The binder covered a largely helical surface of a GST N-terminal domain-containing protein from Pseudomonadota, where hydrophobic side chains lay beside a stretch rich in lysine and arginine.

The target sequence was: MPKPALYVFAISHYCEKARWALDYMDIDYQINYLAPGHHRKIARKLGVKGSSLPILVAGGQVVHGSAEIISWADTAAANEKAHLIPESSAEKCLALEKRIDDILGVHIRRYYYSEALVEHPKSVRPIFTKDLPFLQKLSVGLAWRVICEAMIKGMDLGYEQGQESRRIVEEELDWLDGLLSDGRKFLCGNQFSCADIAAASLLAALATPENHPTYANLQLPPRVAEDMVNWGNRRSVNWVRECYSQYR

The starting design, a 92-residue minibinder, was: SLASSIAEVARYTDEFRRRTGGDPARAGELSREERREIRRAVLRLMAAYEESDDDSDEAFAGVMPAAILFGAVSSDPDEEEKDAAARFFTFF

Structure prediction before any mutation:
């Protein structure tokens, strides 16, 4: 049987969430990097609703979304690894994952890209192109200005929008600091779970863990870097680095 | 079809080059209606690409120069045109 194929944007933190789960469960899979625009074509061909990545194709099955891919991975490799969705705490782990996906992940993205794409588009271009096939890399590079303008509109980016998301990100960091204040090692239960992968992967663009497959040497936009001077020693941010060191 | 849309946009690209020397700063030498026709042709190409069975790198590379032409004639796009371009490229 052909091995699973994972379709990703290299820069996407939701795609890293899915990659982490597959790697943690020791699943052998192929990564396919897609360009903006090309992703919509692939998503339509695979029959998914919408066009977001990640998408996994495994044994004739199409699994759309990072949470769904973690659930698939947990089932696919359950007899070889501890569950990422433990039966005893599944409802809580899934609820935490969903909250983290819906609030933290969304607002990290808008905060980061409102600084990166709006203010510093030339510095971001290499991250979008470095893993693309040659023709796609060339095409995205030539059309980069138009692509940026479209993404800024499509993702509702701007200084005010970024500052709104910054406020929400800070509230989410406060919330995570609160959860972690009792000394717990994991957000949910007594083992590494989908909730931990979600929180750590979706914060990784800020925490820039040394062993992150994409962000290890990521240069943060100036205002984001300034915020990380203040946020970088938070319990939550250090916890993200520990998760990457121990479990990525 | 994707091939007919590519050919259509190629003809507009040649016309733009002939009228303006390929210079976006000279896009005003085209009428407002001519610029709108070009934008709509590029959007049809993007839609045709998305709906076609051809997922090759070559097909993608054939569509992307049209984005440059779209940008060159976009001093005054309407909301539908802006939304269509945004949807095509937005990936989060």
């Amino acid at each position: 049987m052909p091995k699973p194929a994972l379709y990703v944007f290299a820069i996407s933190h939701y795609c890293e969430k899915a990659r982490w789960a597959l790697d943690y469960m020791d699943i052998d899979y192929q990564i396919n990097y897609l360009a903006p625009g090309h992703h919509r074509k692939i998503a339509r061909k695979l029959g998914v609703k919408g066009s977001s990545l990640p998408i996994l194709v495994a044994g004739g099955q199409v699994v759309h979304g990072s949470a769904e891919i973690i659930s698939w991975a947990d089932t696919a490799a359950a007899n070889e690894k501890a569950h990422l969705i433990p039966e005893s705490s599944a409802e809580k782990c899934l609820a935490l994952e969903k909250r983290i996906d819906d609030i933290l992940g969304v607002h990290i993205r808008r905060y980061y890209y409102s600084e990166a794409l709006v203010e510093h588009p030339k510095s971001v271009r290499p991250i979008f192109t470095k893993d693309l096939p040659f023709l796609q890399k060339l095409s995205v590079g030539l059309a980069w200005r138009v692509i940026c303008e479209a993404m800024i509109k499509g993702m509702d980016l701007g200084y005010e929008q970024g500052q709104e998301s910054r406020r929400i990100v800070e509230e989410e960091l406060d919330w995570l600091d609160g959860l972690l204040s009792d000394g717990r090692k994991f957000l949910c239960g007594n083992q590494f779970s989908c909730a931990d992968i979600a929180a750590a992967s979706l914060l990784a663009a800020l925490a820039t863990p040394e062993n992150h497959p994409t962000y290890a040497n990521l240069q943060l936009p100036p205002r984001v870097a300034e915020d990380m001077v203040n946020w970088g020693n938070r319990r939550s941010v250090n916890w993200v680095r520990e998760c990457y060191s121990q479990y990525r | 079809s994707l091939a007919s849309s590519i050919a259509e946009v190629a003809r507009y690209t040649d016309e733009f080059r002939r009228r303006t020397g390929g210079d976006p700063a000279r896009a005003g030498e085209l009428s407002r209606e001519e610029r709108r026709e070009i934008r709509r042709a590029v959007l049809r190409l993007m839609a045709a690409y998305e709906e076609s069975d051809d997922d090759s790198d070559e097909a993608f590379a054939g569509v992307m120069p049209a984005a440059i032409l779209f940008g060159a004639v976009s001093s005054d796009p309407d909301e539908e045109e802006k939304d269509a371009a945004a949807r095509f490229f937005t990936f989060f």

Nothing was measured here; all structures and outcomes were computational predictions.

The first round examined A85F, and the result was a large predicted gain in binding over the starting design. On binder helix 4, alanine had only grazed target Ala150, whereas phenylalanine lay against both Val146 and Ala150. The ring probably covered hydrophobic surface beyond a methyl group's reach, and this design became the running best.

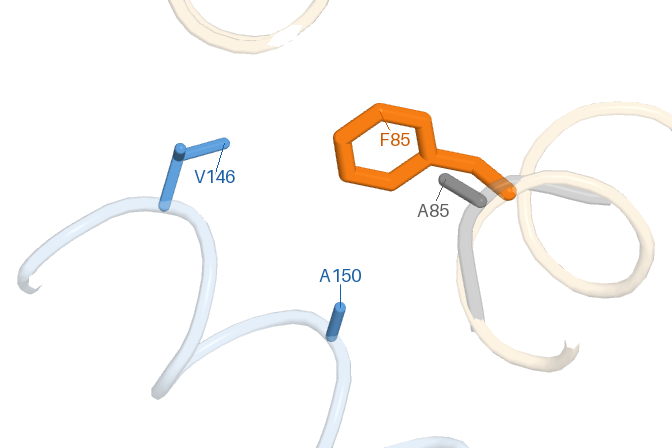
A85F is shown beside target Val146 and Ala150, with the old side chain gray, the new one orange and target residues blue. Throughout, dashed lines are the polar contacts of just the one model drawn; only those that persist from model to model count as bonds in the text.

The model suggested that D57Q greatly hindered recognition of the target. The helix 3 aspartate had touched target Leu135 and hydrogen-bonded to Gln136, but glutamine merely brushed Lys41. Binder Phe60 also lost contacts, so the aspartate, which was retained, may have helped seat this helix.

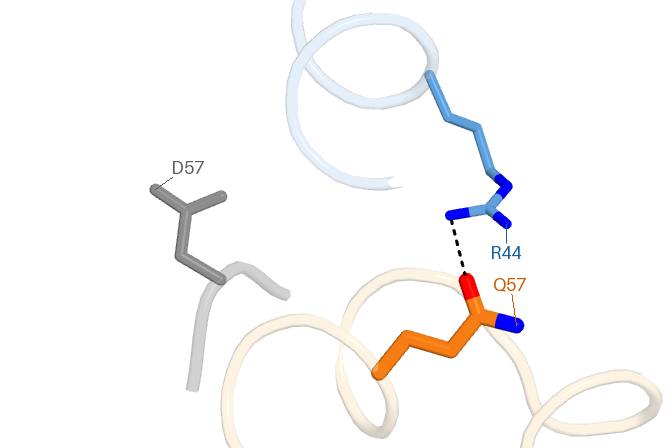
D57Q is shown with target Arg44, the old binder laid onto the new pose.

Applied to the running best, D57M, A67I and D83Q strongly disfavored predicted binding. Methionine rested on target Pro133, Leu135 and Gln136 without the hydrogen bond, isoleucine reached Val146, and glutamine gave up a salt bridge to Lys153. The added packing apparently could not offset the losses, though no single replacement could be blamed.

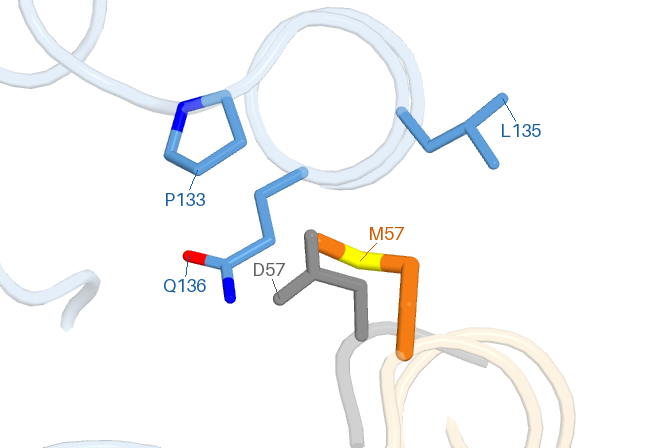
D57M is shown with target Pro133, Leu135 and Gln136.

With I68W, A86D and F91Y introduced, modelled affinity fell sharply. The binder shifted, tryptophan lost isoleucine's contact with target Ala143, and aspartate paired with Lys153. In the binder's tail, tyrosine left the hydrophobic pocket that phenylalanine had occupied and made a backbone hydrogen bond with target Arg40. Burying a hydroxyl may have been costly, but this was not tested alone.

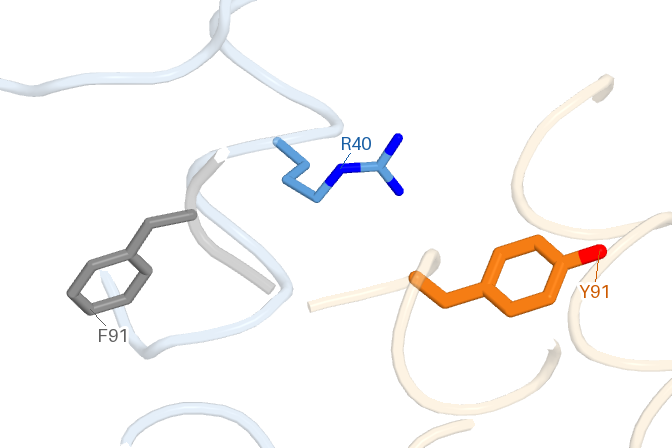
F91Y is shown with target Arg40, the old binder laid onto the new pose.

As a variant of the running best, F91P was predicted to bind more strongly. Proline kept the pocket contacts with target Phe9, Met151 and Met155 while giving up Ile11, Tyr113 and Phe128. Reduced contact did not explain the gain, although proline may have stiffened the tail. It was carried forward.

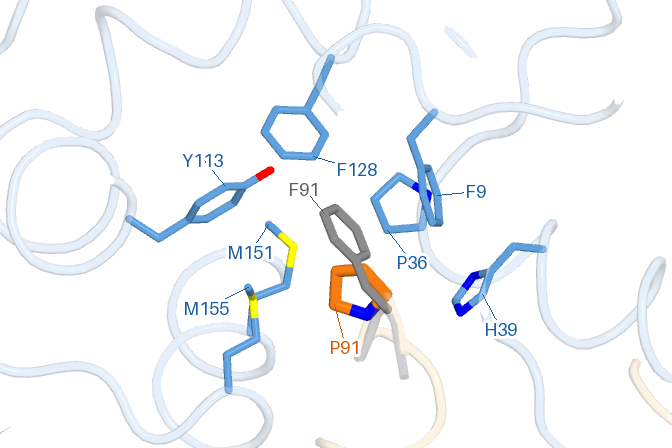
F91P is shown among target residues including Phe9, Tyr113, Phe128, Met151 and Met155.

Together, Y12H, M64L and P65E likely favored complex formation. On helix 3, leucine kept methionine's contact with target Ser139 and exchanged Ala143 for Val140. Binder positions 12 and 65 made no lasting target contact before or after, so the benefit could have come from leucine's fit or from effects within the binder. All three joined the running best.

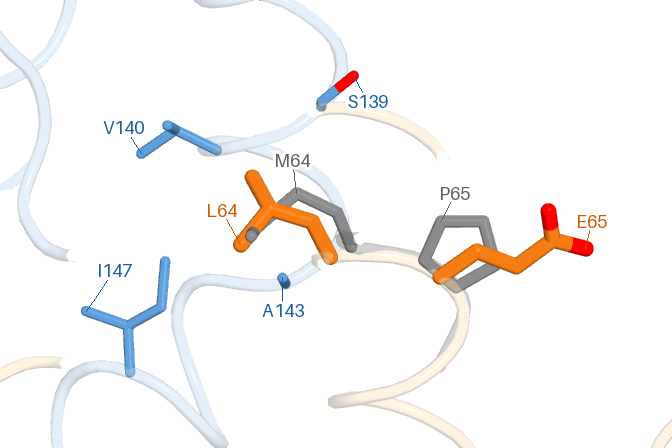
M64L and P65E are shown with target Ser139, Val140, Ala143 and Ile147.

The next round examined D83G and found parity with the running best in predicted binding. Glycine removed a salt bridge from helix 4 to target Lys153, suggesting that this pair contributed little. As with every tie, the running best stood.

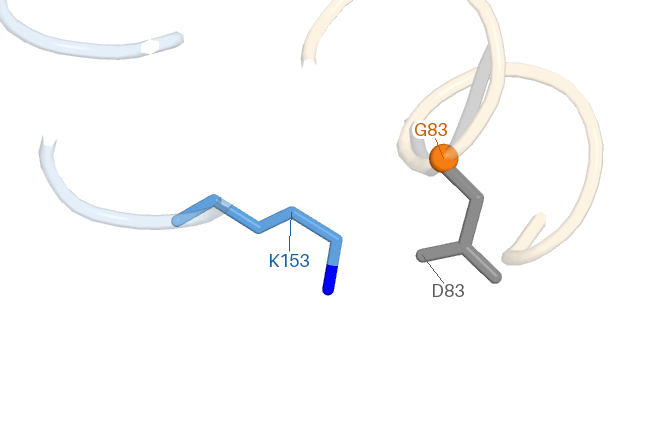
D83G is shown with target Lys153.

The model suggested that D53E, G71A and E79I had little effect on recognition. The loop glutamate, like the aspartate before it, only skimmed target Lys41. Alanine settled against Val146, while isoleucine lost a salt bridge to Lys153; these effects were either small or cancelled out.

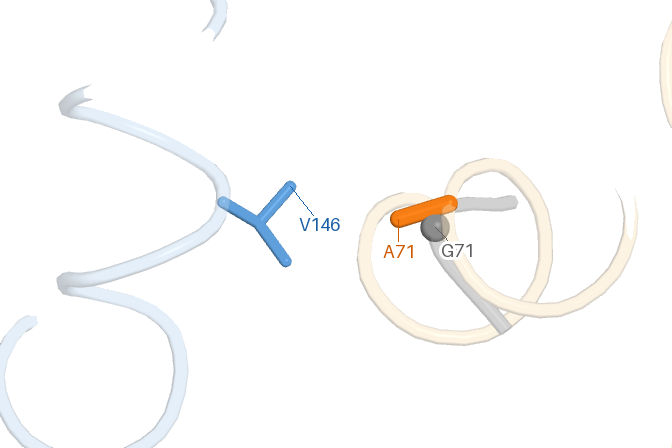
G71A is shown with target Val146.

Applied together, E79Q, R87K and F88I were binding-neutral in the prediction. Along helix 4, glutamine dropped the bridge to target Lys153, lysine preserved the backbone hydrogen bond to Arg40, and isoleucine sat more loosely on Gly37 than phenylalanine had. Binder Glu50 lost its salt bridge to target Arg40 as binder Asp53 gained one to Arg44, perhaps in compensation.

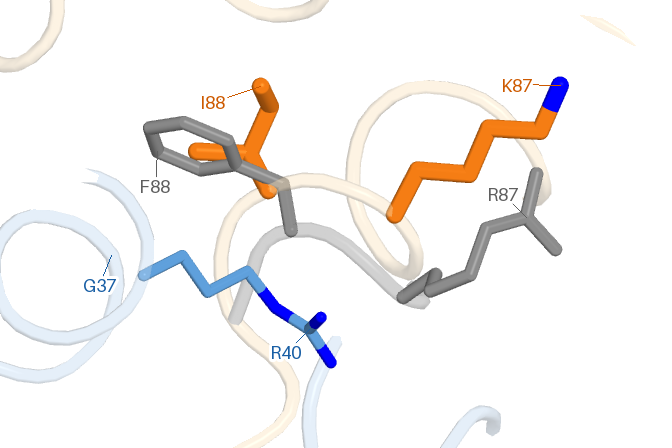
F88I and R87K are shown with target Gly37 and Arg40.

With E58M, F60Y and D83W introduced, computed affinity held steady. Methionine lay on target Leu135 as glutamate had, and tryptophan leaned on Lys153 in place of the salt bridge. Tyrosine traded contact with target Gly37 for Val140 and hydrogen-bonded to the Pro36 backbone, without net benefit in this combination.

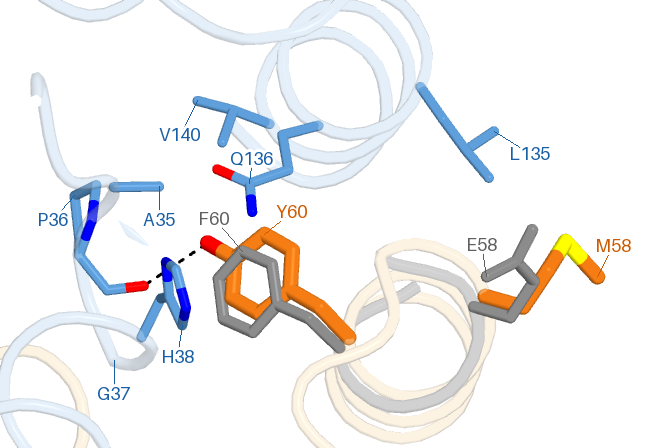
F60Y and E58M are shown with target residues including Pro36, His38, Leu135 and Gln136.

The E51K variant was predicted to bind about as well as the running best. Both side chains on helix 2 rested against target Arg44, so charge seemed unimportant to this contact.

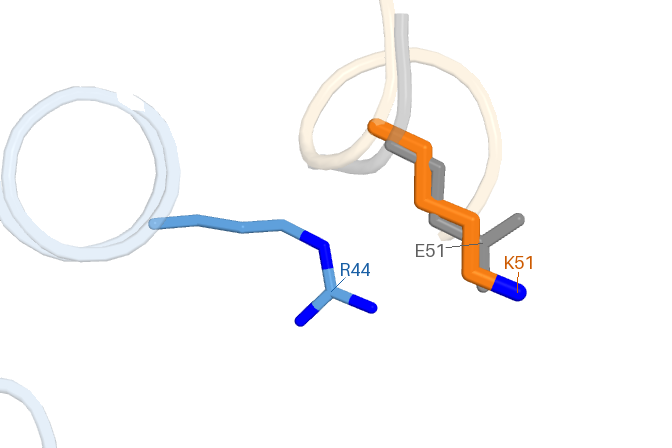
E51K is shown with target Arg44.

F85Y likely disfavored complex formation. Tyrosine kept target Ala150 but lost Val146, and binder Ile68 came away from target Leu142. The hydroxyl presumably suited this nonpolar patch poorly, and phenylalanine was retained.

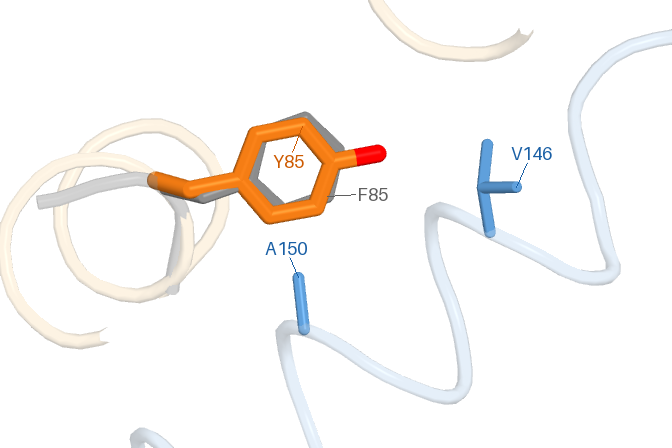
F85Y is shown with target Val146 and Ala150.

When A86S was examined, predicted binding was on a par with the running best. Serine touched target Ala150 and Lys153 just as alanine had, suggesting room for a small polar group here on helix 4.

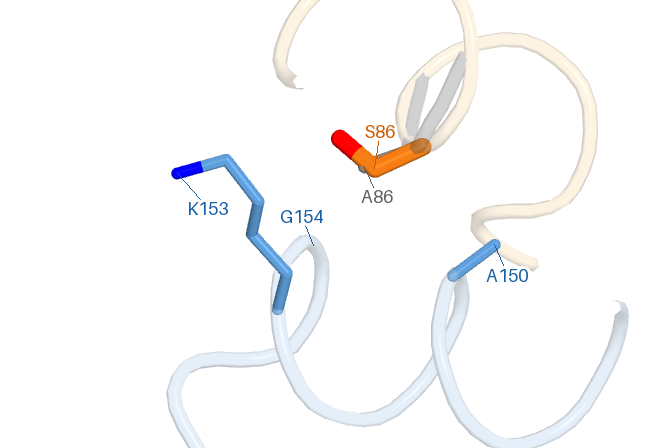
A86S is shown with target Ala150, Lys153 and Gly154.

The model suggested that D57H, A86M and F89M severely hindered recognition. Histidine still hydrogen-bonded to target Gln136, and binder Met86 kept alanine's partners. Binder Phe89, however, had spanned target Pro36, Gly37, Ile147 and Ala150, whereas its replacement reached only Val146. Losing that ring was a plausible cause, but so was losing the carboxylate at binder position 57.

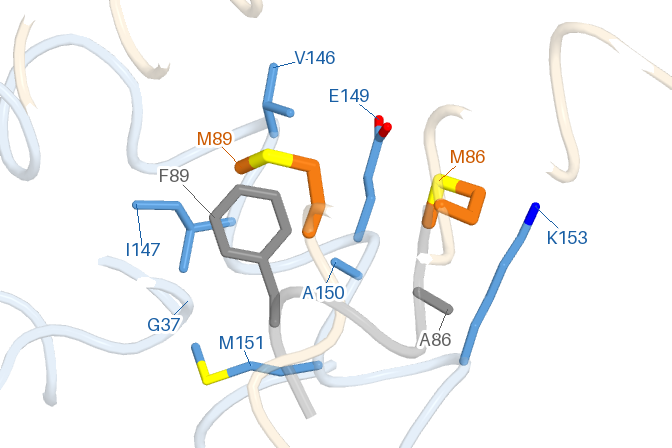
F89M and A86M are shown with target residues including Gly37, Val146, Ile147, Ala150 and Lys153.

Applied to the running best, E50D, D54E and D57Y heavily disfavored modelled binding. The two acidic replacements preserved the polar links to target Arg40, Lys41 and Arg44. Tyrosine left target Leu135 for His38 and hydrogen-bonded to Ser139 instead of Gln136, while binder Glu58 and Phe60 lost contacts. Its bulk may have unsettled helix 3, though this round did not isolate it.

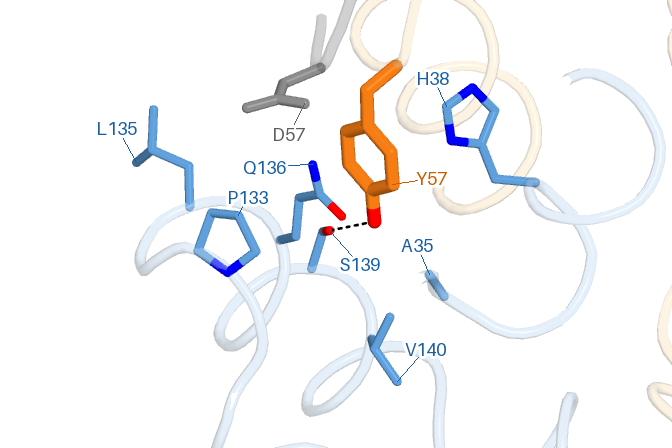
D57Y is shown with target residues including His38, Leu135, Gln136 and Ser139.

With E79R introduced, expected affinity was essentially unchanged. The glutamate's salt bridge to target Lys153 vanished and arginine found no stable partner on the target, again suggesting a dispensable ion pair.

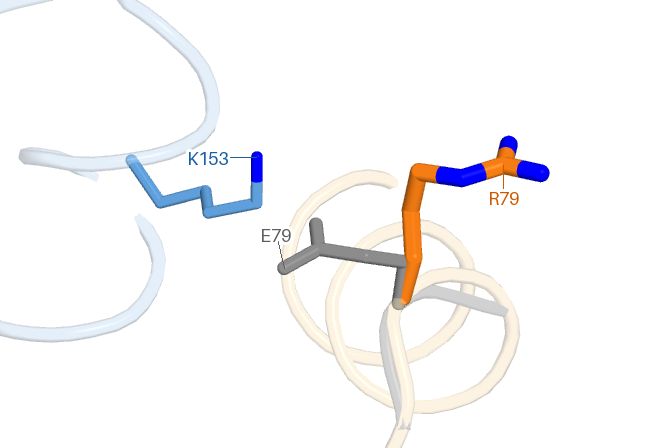
E79R is shown with target Lys153.

As a single variant, R87K was predicted to be an equally effective binder. Arginine's backbone hydrogen bond to target Arg40 gave way to direct packing, which brought like charges together at no evident cost, possibly because solvent screened them.

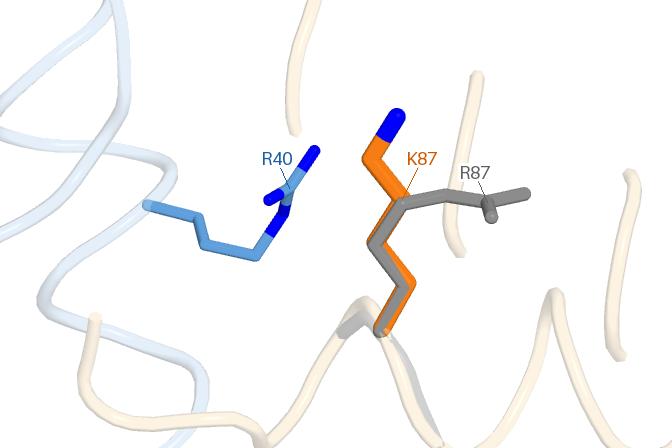
R87K is shown with target Arg40.

The overall best design came from the sixth round and carried Y12H, M64L, P65E, A85F and F91P. It was predicted to bind far better than the start, with a confidently modelled interface.

Its sequence was: SLASSIAEVARHTDEFRRRTGGDPARAGELSREERREIRRAVLRLMAAYEESDDDSDEAFAGVLEAAILFGAVSSDPDEEEKDAFARFFTPF

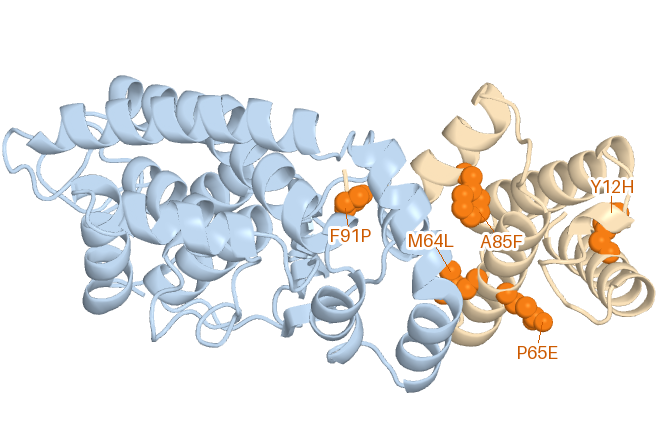
The final complex is shown with the target pale blue, the binder pale orange and side chains that differ from the start as orange spheres.

The predictions favored a binder that laid nonpolar rings on the target surface around Val146, Ile147 and Ala150: Phe85 most clearly, and probably Phe89. They favored Asp57 against target Leu135 and Gln136, and Pro91 against target Phe9, Met151 and Met155. Binder Leu64 was supported only in company with His12 and Glu65, while position 60 accommodated either phenylalanine or, in one combination, tyrosine. The charged binder positions 51, 79, 83 and 87 tolerated change but offered no gain. The predictions argued against replacing Asp57 or adding a hydroxyl to Phe85 and, less certainly, against removing the Phe89 ring or combining a bulky residue at 68 with more polar ones at 86 and 91.